# Reshaping a nanobody against an MBL fold metallo-hydrolase

The target was an MBL fold metallo-hydrolase from Candidatus Fermentithermobacillaceae bacterium.

Target sequence: MEVHCLSVGPLGTNCYIVSSGKDSLVVDPGEDAGEILSVIREKGLSVNAIIVTHGHFDHYIAAGALQEALGAPVYTGADDLSALRDPGWMAEYMPPGYIAPKEIKGLSDGDTVSAGELTFRVISTPGHSPGSVCLYSPGVLLSGDLLFMGSIGRTDLPGGDSRAIRESLVKVGRLPDDTVVYPGHGPSTTIGEEKASNPYMD

Starting nanobody, numbered sequentially along the chain: QVQLVESGGGLVQPGGSLRLSCVASGFTSSDSIMNWFRQAPGKEREFVAGVLLVLGITYYADSVKGRFTVSRDDAKNTVYLQMNSLKPEDTGVYYCKRQPYWSNDFLWGQGTQVTVSS

In silico complex, binder last:
């Protein structure tokens, strides 16, 4: 498994291209569709799915353009489907030439997302948004905006829930300590490091 | 260390205007959001208005739309709240809050009192 990180858009969202051989997933294509496509083509990758960890604009602005170019399905947590379909309060954040994804599929807790030999278990982790999900494979957690190095996602945007995010942090805190966390923003960390030092984790 | 200092509060009559300032000292990232909150006596802090610095996008609580305007002077690391057509219901301590757009890593200012009274 290879995890390639692109920092995309003005908010510096981490777009992950996760691959094994030629099979890949694109996670949180927040902007810069051309740069994302260039990396995919340069690496000779087949993109089996586009995953949006949660329905905030900085994680999905490029999803529609990538869907058109690649023909790949777009997924997000079921409770965030409406946010991708109708940006609502996020409409002002959309750049000129924004392409909305046409078909979006919902993910539920315990679902599996696969690309060839890659297999991720979906963990529902509401709090930052209602439909926030993490993607877990042994040794790897793509955490979206649940857990960052030294911090957690904010809960004061529409759909945020401060009690829910704390319950979600307990859920991922049960993962093995050596699990590498690839967050939606900032540097990678581990579950063990965050349990020891993150003020938002017990 | 980053510090936030509010100023420009005071006593004003209904229908009057005030301009609040929030000056940030120290290093802050451009992906920060600068928000104004207010706290009336006996109530919780409530959101008033804000700006996402890197994109210049402003947003407002429904109760202040059309009356309040957020602006900024990036050279002075200052965000302003222009408050027009003030009502007694706008009375409270006004706080600025700075955080990265995505995270719960925030900082509050000390607050400035606004009193709207005959």
């Amino acid at each position: 498994m290879e995890v390639h990180c692109l920092s995309v858009g003005p908010l510096g969202t981490n777009c992950y291209i996760v691959s094994s051989g030629k099979d890949s997933l694109v996670v949180d294509p927040g902007e810069d569709a051309g740069e994302i496509l260039s990396v995919i083509r340069e690496k000779g990758l087949s993109v089996n799915a586009i995953i949006v960890t949660h329905g905030h604009f900085d994680h999905y602005i490029a999803a529609g353009a990538l869907q058109e170019a690649l023909g790949a399905p777009v997924y997000t947590g079921a409770d965030d489907l409406s946010a991708l379909r109708d940006p609502g309060w996020m409409a002002e954040y959309m750049p000129p030439g924004y392409i909305a994804p046409k078909e979006i599929k919902g993910l539920s807790d315990g679902d599996t997302v696969s690309a060839g030999e890659l297999t991720f278990r979906v963990i529902s982790t509401p709090g930052h948004s209602p439909g926030s999900v993490c993607l877990y494979s042994p040794g790897v957690l793509l955490s979206g905006d649940l857990l960052f190095m030294g911090s957690i996602g904010r809960t004061d945007l529409p759909g945020g829930d401060s009690r829910a995010i704390r319950e979600s942090l307990v859920k991922v805190g049960r993962l093995p300590d050596d699990t590498v966390v690839y967050p939606g923003h900032g540097p990678s960390t581990t579950i063990g490091e965050e349990k020891a030092s993150n003020p938002y984790m017990d | 260390q980053v510090q936030l200092v509010e100023s420009g509060g005071g006593l004003v009559q209904p229908g009057g205007s005030l301009r609040l300032s929030c000056v940030a000292s120290g290093f802050t990232s451009s992906d920060s959001i600068m928000n104004w909150f207010r706290q009336a006596p006996g109530k919780e802090r409530e959101f008033v208005a804000g700006v996402l610095l890197v994109l210049g996008i402003t947003y407002y609580a429904d109760s202040v739309k059309g009356r309040f305007t957020v602006s900024r002077d990036d050279a002075k690391n200052t965000v302003y709240l222009q408050m027009n057509s003030l009502k007694p219901e706008d009375t409270g301590v006004y706080y600025c809050k700075r955080q990265p757009y995505w995270s719960n890593d925030f900082l509050w200012g000390q607050g400035t009192q606004v009193t709207v009274s005959s």

Every structure and effect described here came from computer prediction, not measurement.

## CDR3 and the CDR2 contacts

The first candidate made two replacements in the nanobody, L52Y and N104K. Leu52, in CDR2, packed against the target's Leu11 and Tyr93, while Asn104, in CDR3, hydrogen-bonded through its backbone to the target's Ile152 and Tyr200. Computed binding went down sharply, and the starting design remained the reference, the best so far. No reliable pose emerged, and either larger side chain could have been responsible.

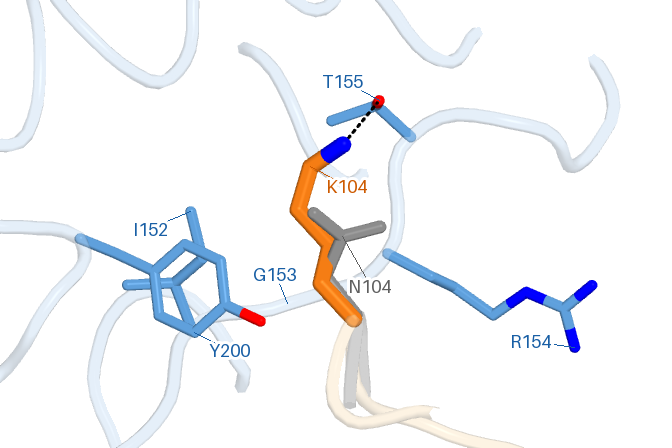
N104K near the target's Ile152, Arg154 and Tyr200, with the old side chain gray, the new one orange and target residues blue. Each close-up shows one of several predicted models, with close polar atoms joined by dashes; the text follows the consensus of the predictions, so the two can differ.

S103Q lengthened a CDR3 serine that rested on the target's Phe148. The calculation disfavored it. The nanobody could not be placed with confidence, perhaps because glutamine needed more room than this spot offered.

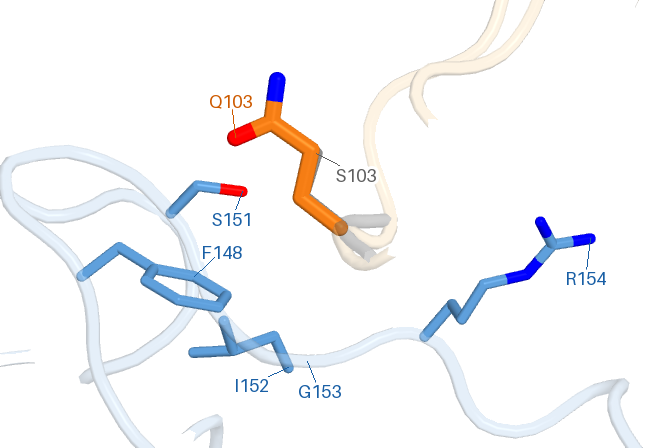
S103Q beside the target's Phe148 and Ser151.

Next came L55I with Y101A. Leu55, in CDR2, lay against the target's Pro10 and Tyr93. Tyr101, in CDR3, packed on the target's Leu11, Phe57 and Leu157, with a backbone hydrogen bond to Arg154. The modelled interface deteriorated, and its geometry became uncertain. Removing a ring from that hydrophobic patch was a plausible cost, though the two effects could not be separated.

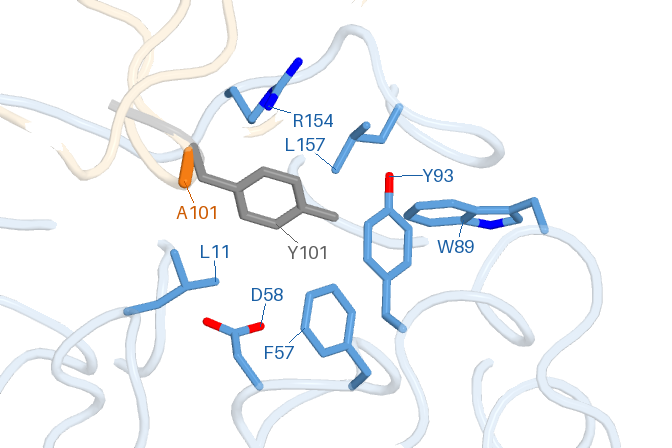
Y101A among the target's Leu11, Phe57 and Leu157.

W102R replaced a CDR3 tryptophan that packed against the target's Phe148 and His185 and shared a backbone-to-backbone hydrogen bond with Arg154. This candidate was strongly disfavored by the calculation and had no dependable pose. A flexible, charged chain was probably a poor substitute for a broad ring against those aromatic residues.

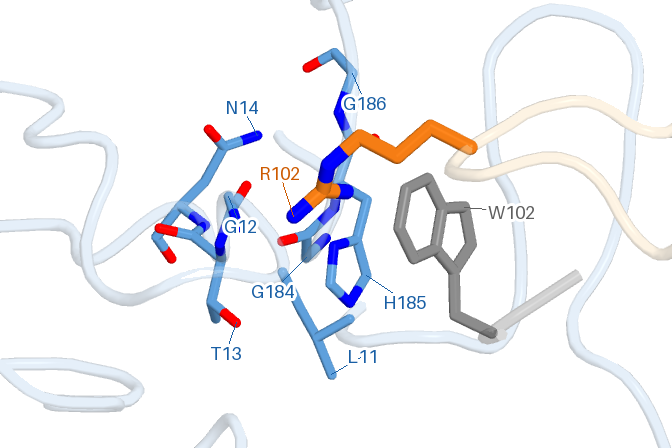
W102R laid onto the earlier design's pose, near the target's Leu11 and His185.

Y101K and S103I together changed the nanobody's ring on the target's Leu11, Phe57 and Leu157 and its serine on Phe148. Computed binding went down steeply, leaving no trustworthy arrangement to inspect. Both charge in a hydrophobic patch and extra bulk at 103 were possible causes.

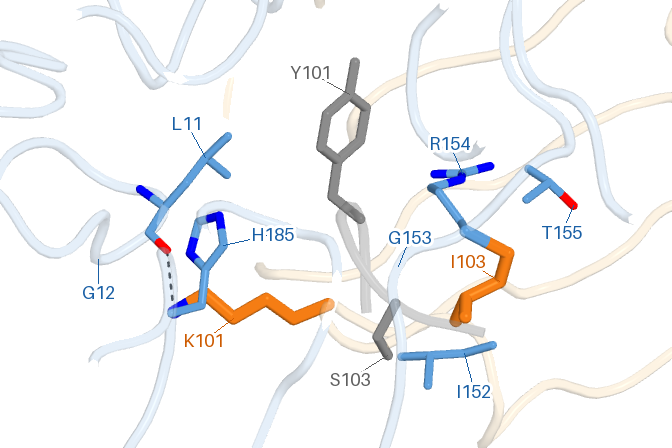
Y101K and S103I near the target's Leu11, Arg154 and His185.

L55I was then tried alone, at the leucine touching the target's Pro10 and Tyr93. The modelled interface deteriorated, again without a clear pose. Isoleucine is just as hydrophobic but branches closer to the backbone, so shape seemed to matter here.

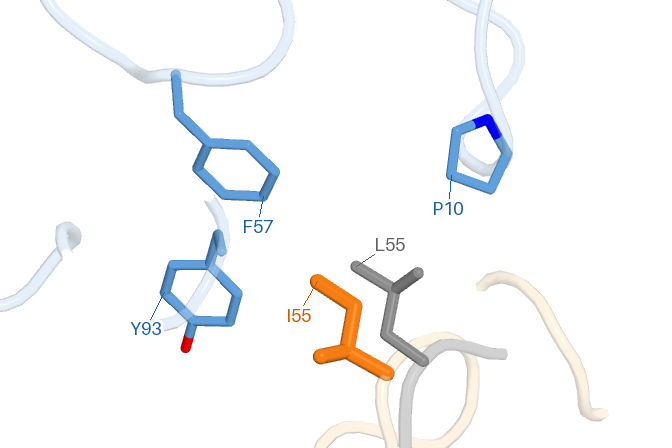
L55I beside the target's Pro10, Phe57 and Tyr93.

Y101W enlarged the ring that sat on the target's Leu11, Phe57 and Leu157. Computed binding went up, and this candidate became the reference. Trp101 kept those contacts and the backbone bond to Arg154, reached the target's Trp89, and hydrogen-bonded to its Asp58. The nanobody's Val54 also gained contact with Leu11. The indole probably filled the patch more fully while offering its NH to the aspartate.

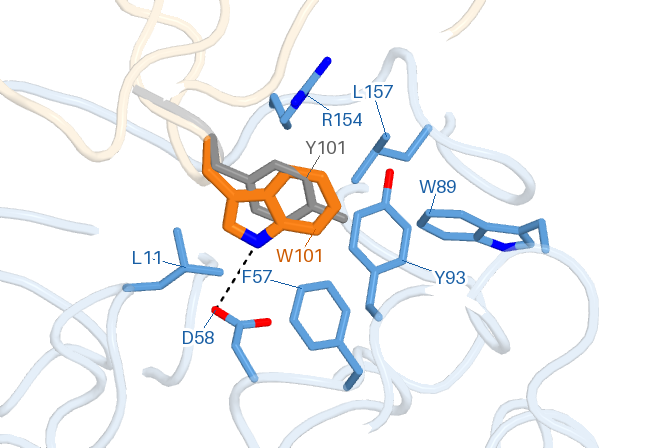
Y101W among the target's Leu11, Phe57, Asp58, Trp89 and Leu157.

## Around the target's Arg154 loop

I33T and I57T exchanged two nanobody isoleucines for threonine. Ile33, in CDR1, only grazed the target's Arg154, and Ile57, in CDR2, packed on its Glu92 and Tyr93. The modelled interface improved, and both replacements joined Trp101 in the reference.

Thr33 hydrogen-bonded to Arg154, while Thr57 retained only Tyr93. Elsewhere, the nanobody's Gln99 gained packing and a hydrogen bond with Arg154, and its Lys97 formed a salt bridge with the target's Asp156. A more polar setting may have suited the arginine, but neither threonine could be credited alone.

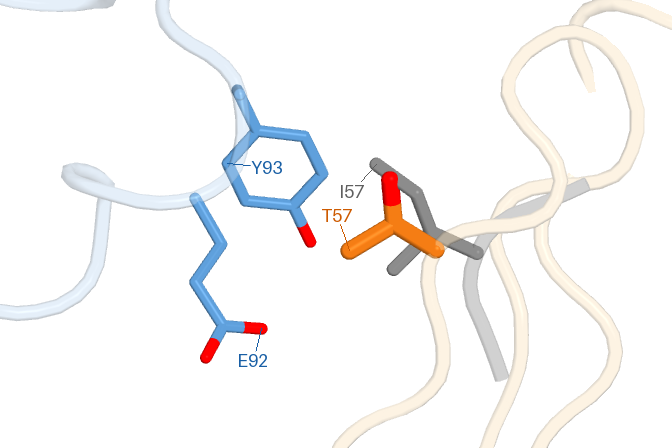
I57T next to the target's Glu92 and Tyr93.

S103D put a negative charge in place of the serine on the target's Phe148. Computed binding went down. Asp103 touched both Phe148 and Ser151, and the nanobody's Tyr59 and Trp102 picked up packing contacts. However, its Asp105 lost the hydrogen bonds it had made in the reference to the target's Ser151 and Tyr200. Two nearby carboxylates may have repelled each other, at a cost the added packing did not repay.

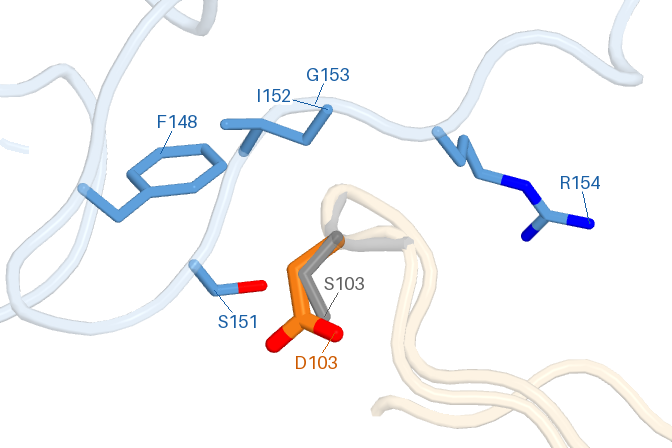
S103D beside the target's Phe148 and Ser151.

Q99Y replaced the CDR3 glutamine that packed against and hydrogen-bonded to the target's Arg154. The modelled interface deteriorated badly, and no convincing pose was found. A rigid ring probably could not fit where the slimmer amide had met the arginine.

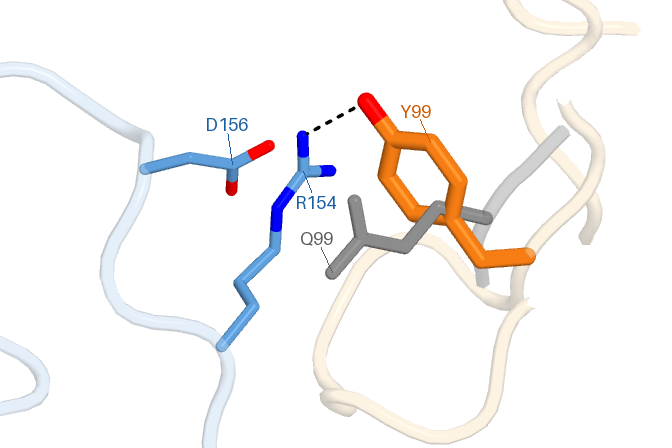
Q99Y near the target's Arg154 and Asp156.

## The Pro10 and Leu11 edge

D31H altered a CDR1 aspartate that by then only brushed the target's Leu11. Computed binding was essentially unchanged, so the reference stood. His31 packed on Leu11 and hydrogen-bonded to the backbone of the target's Pro10, showing that new contacts need not bring a predicted gain.

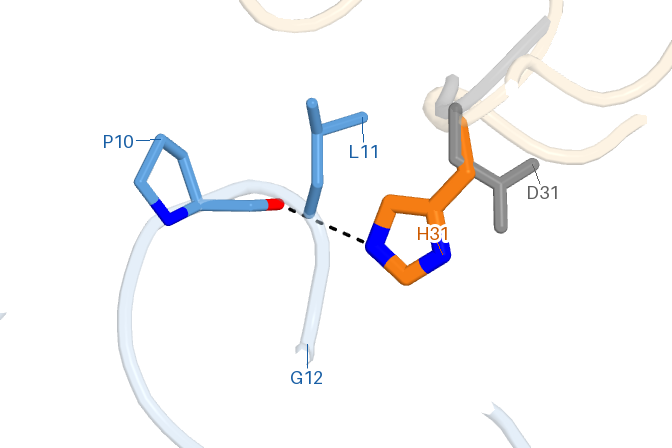
D31H beside the target's Pro10 and Leu11.

L52I and V54T were combined in CDR2, where Leu52 touched the target's Leu11 and Tyr93, and Val54 its Pro10 and Leu11. The pair was disfavored by the calculation. Ile52 lost Leu11, and the nanobody's Trp101 lost a contact it had with Tyr93 in the reference. Thr54 kept both partners but brought a hydroxyl to a nonpolar surface. Looser packing or that added polarity could have explained the decline.

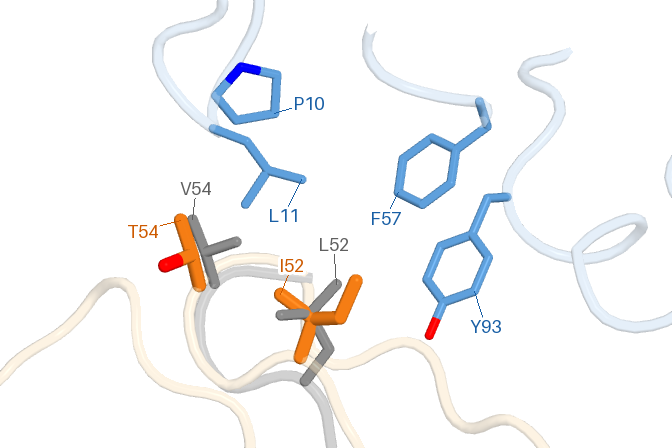
L52I and V54T against the target's Pro10, Leu11 and Tyr93.

## The CDR3 backbone

P100G came with S103R. The nanobody's Pro100 accepted a backbone hydrogen bond from the target's Arg154, and Ser103 leaned on its Phe148. Computed binding went down by a wide margin, with no credible placement. Glycine may have loosened the loop, or the long arginine may have crowded it.

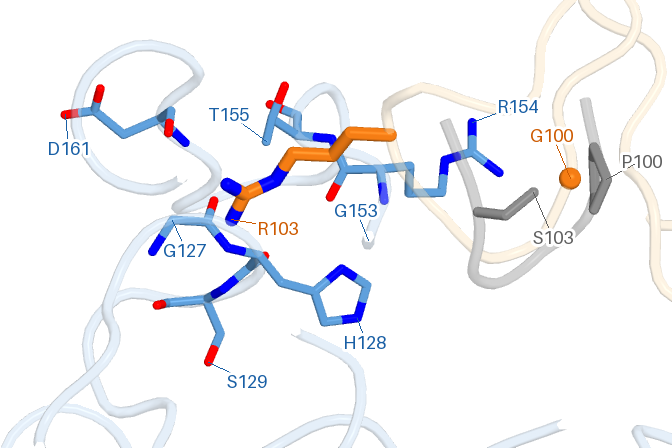
P100G and S103R laid onto the earlier design's pose, near the target's His128, Arg154 and Asp161.

P100V changed only the proline whose backbone bonded to the target's Arg154. The calculation disfavored this candidate. Val100 scarcely reached the arginine, and the nanobody's Asp105 lost its hydrogen bond to the target's Tyr200. Valine has the same backbone carbonyl, so proline's contribution was probably to hold the loop in shape.

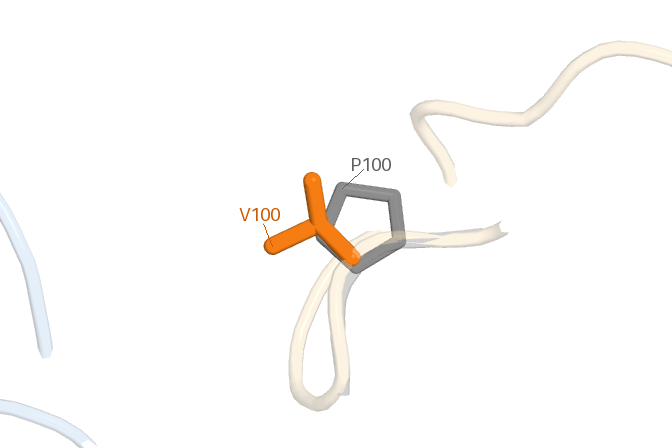
P100V, with no target residue close enough to be drawn.

## The hydrophobic patch and its rim

N35V was paired with L55I. Asn35, in CDR1, made marginal contact with the target's Arg154, while Leu55 now packed on its Pro10, Phe57 and Tyr93. The modelled interface deteriorated. Val35 had no consistent partner and Ile55 lost Tyr93, although the nanobody's Trp102 gained contact with the target's Leu11. This agreed with the earlier result for L55I alone and left the effect of N35V unresolved.

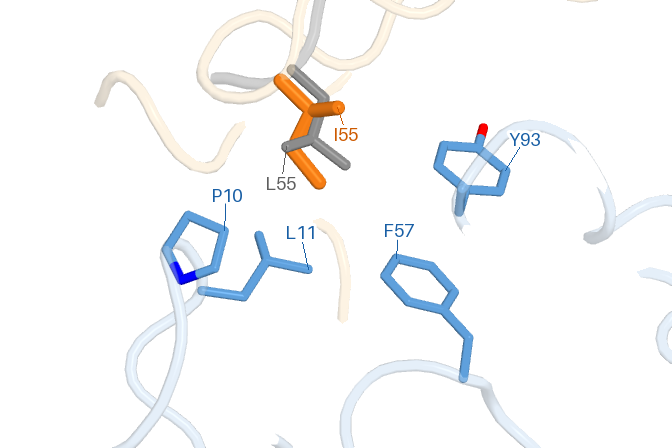
L55I among the target's Pro10, Leu11, Phe57 and Tyr93.

W101K replaced the tryptophan that touched the target's Leu11, Phe57, Trp89, Tyr93 and Leu157 and hydrogen-bonded to Asp58 and, by its backbone, Arg154. Computed binding went down heavily, and the pose was unresolved. Lysine might in principle pair with Asp58, but that apparently could not make up for losing the ring in such hydrophobic surroundings.

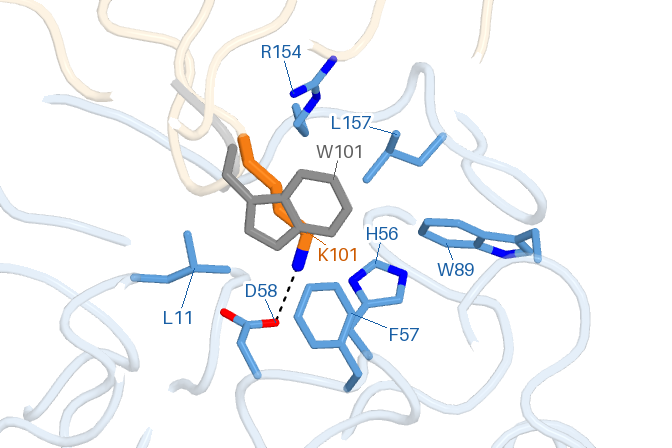
W101K among the target's Leu11, Phe57, Asp58, Trp89 and Leu157.

D31A trimmed the CDR1 aspartate that grazed the target's Leu11. The calculation favored it, making this candidate the reference. Ala31 packed on Leu11, while the salt bridge from the nanobody's Lys97 to the target's Asp156 disappeared. A small nonpolar group probably suited the leucine. Histidine had also removed the negative charge without a gain, so that removal alone seemed insufficient.

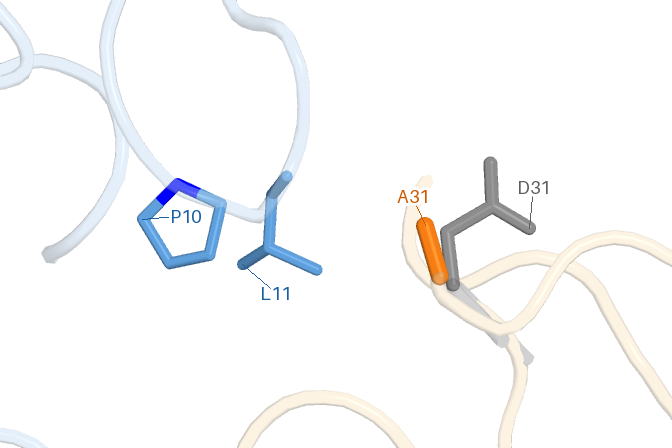
D31A beside the target's Pro10 and Leu11.

## The whole interface

The best design carried D31A, I33T, I57T and Y101W. Its computed binding was far above that of the start, and its interface was predicted with moderate confidence.

Final nanobody: QVQLVESGGGLVQPGGSLRLSCVASGFTSSASTMNWFRQAPGKEREFVAGVLLVLGTTYYADSVKGRFTVSRDDAKNTVYLQMNSLKPEDTGVYYCKRQPWWSNDFLWGQGTQVTVSS

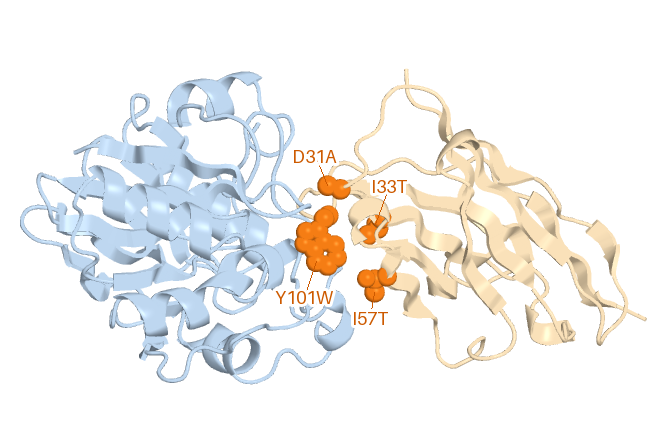
The final complex, with the target pale blue, the nanobody pale orange and side chains differing from the start as orange spheres.

The predictions favored a binder anchored by two large aromatic residues in CDR3. Trp101 covered the target's hydrophobic patch around Leu11, Phe57 and Trp89 while hydrogen-bonding to Asp58, and Trp102 lay on Phe148 and His185. Around the target's Leu11 and Tyr93, they favored well-fitted nonpolar side chains: Ala31, Leu52, Val54 and Leu55.

Along the target's loop from Ser151 to Arg154, the modelled interface relied on hydrogen bonds, many through the binder's backbone. That called for keeping the slim polar Gln99, rigid Pro100 and small Ser103, with Asn104 and Asp105 also reaching the target's Tyr200. The threonines at 33 and 57 were supported only as a pair, and Thr33's bond to Arg154 was not among the final contacts.

The changes to avoid, according to the calculation, were positively charged chains in place of either tryptophan, tyrosine at 99, loss of the proline at 100, larger or charged residues at 103, and isoleucine at 55.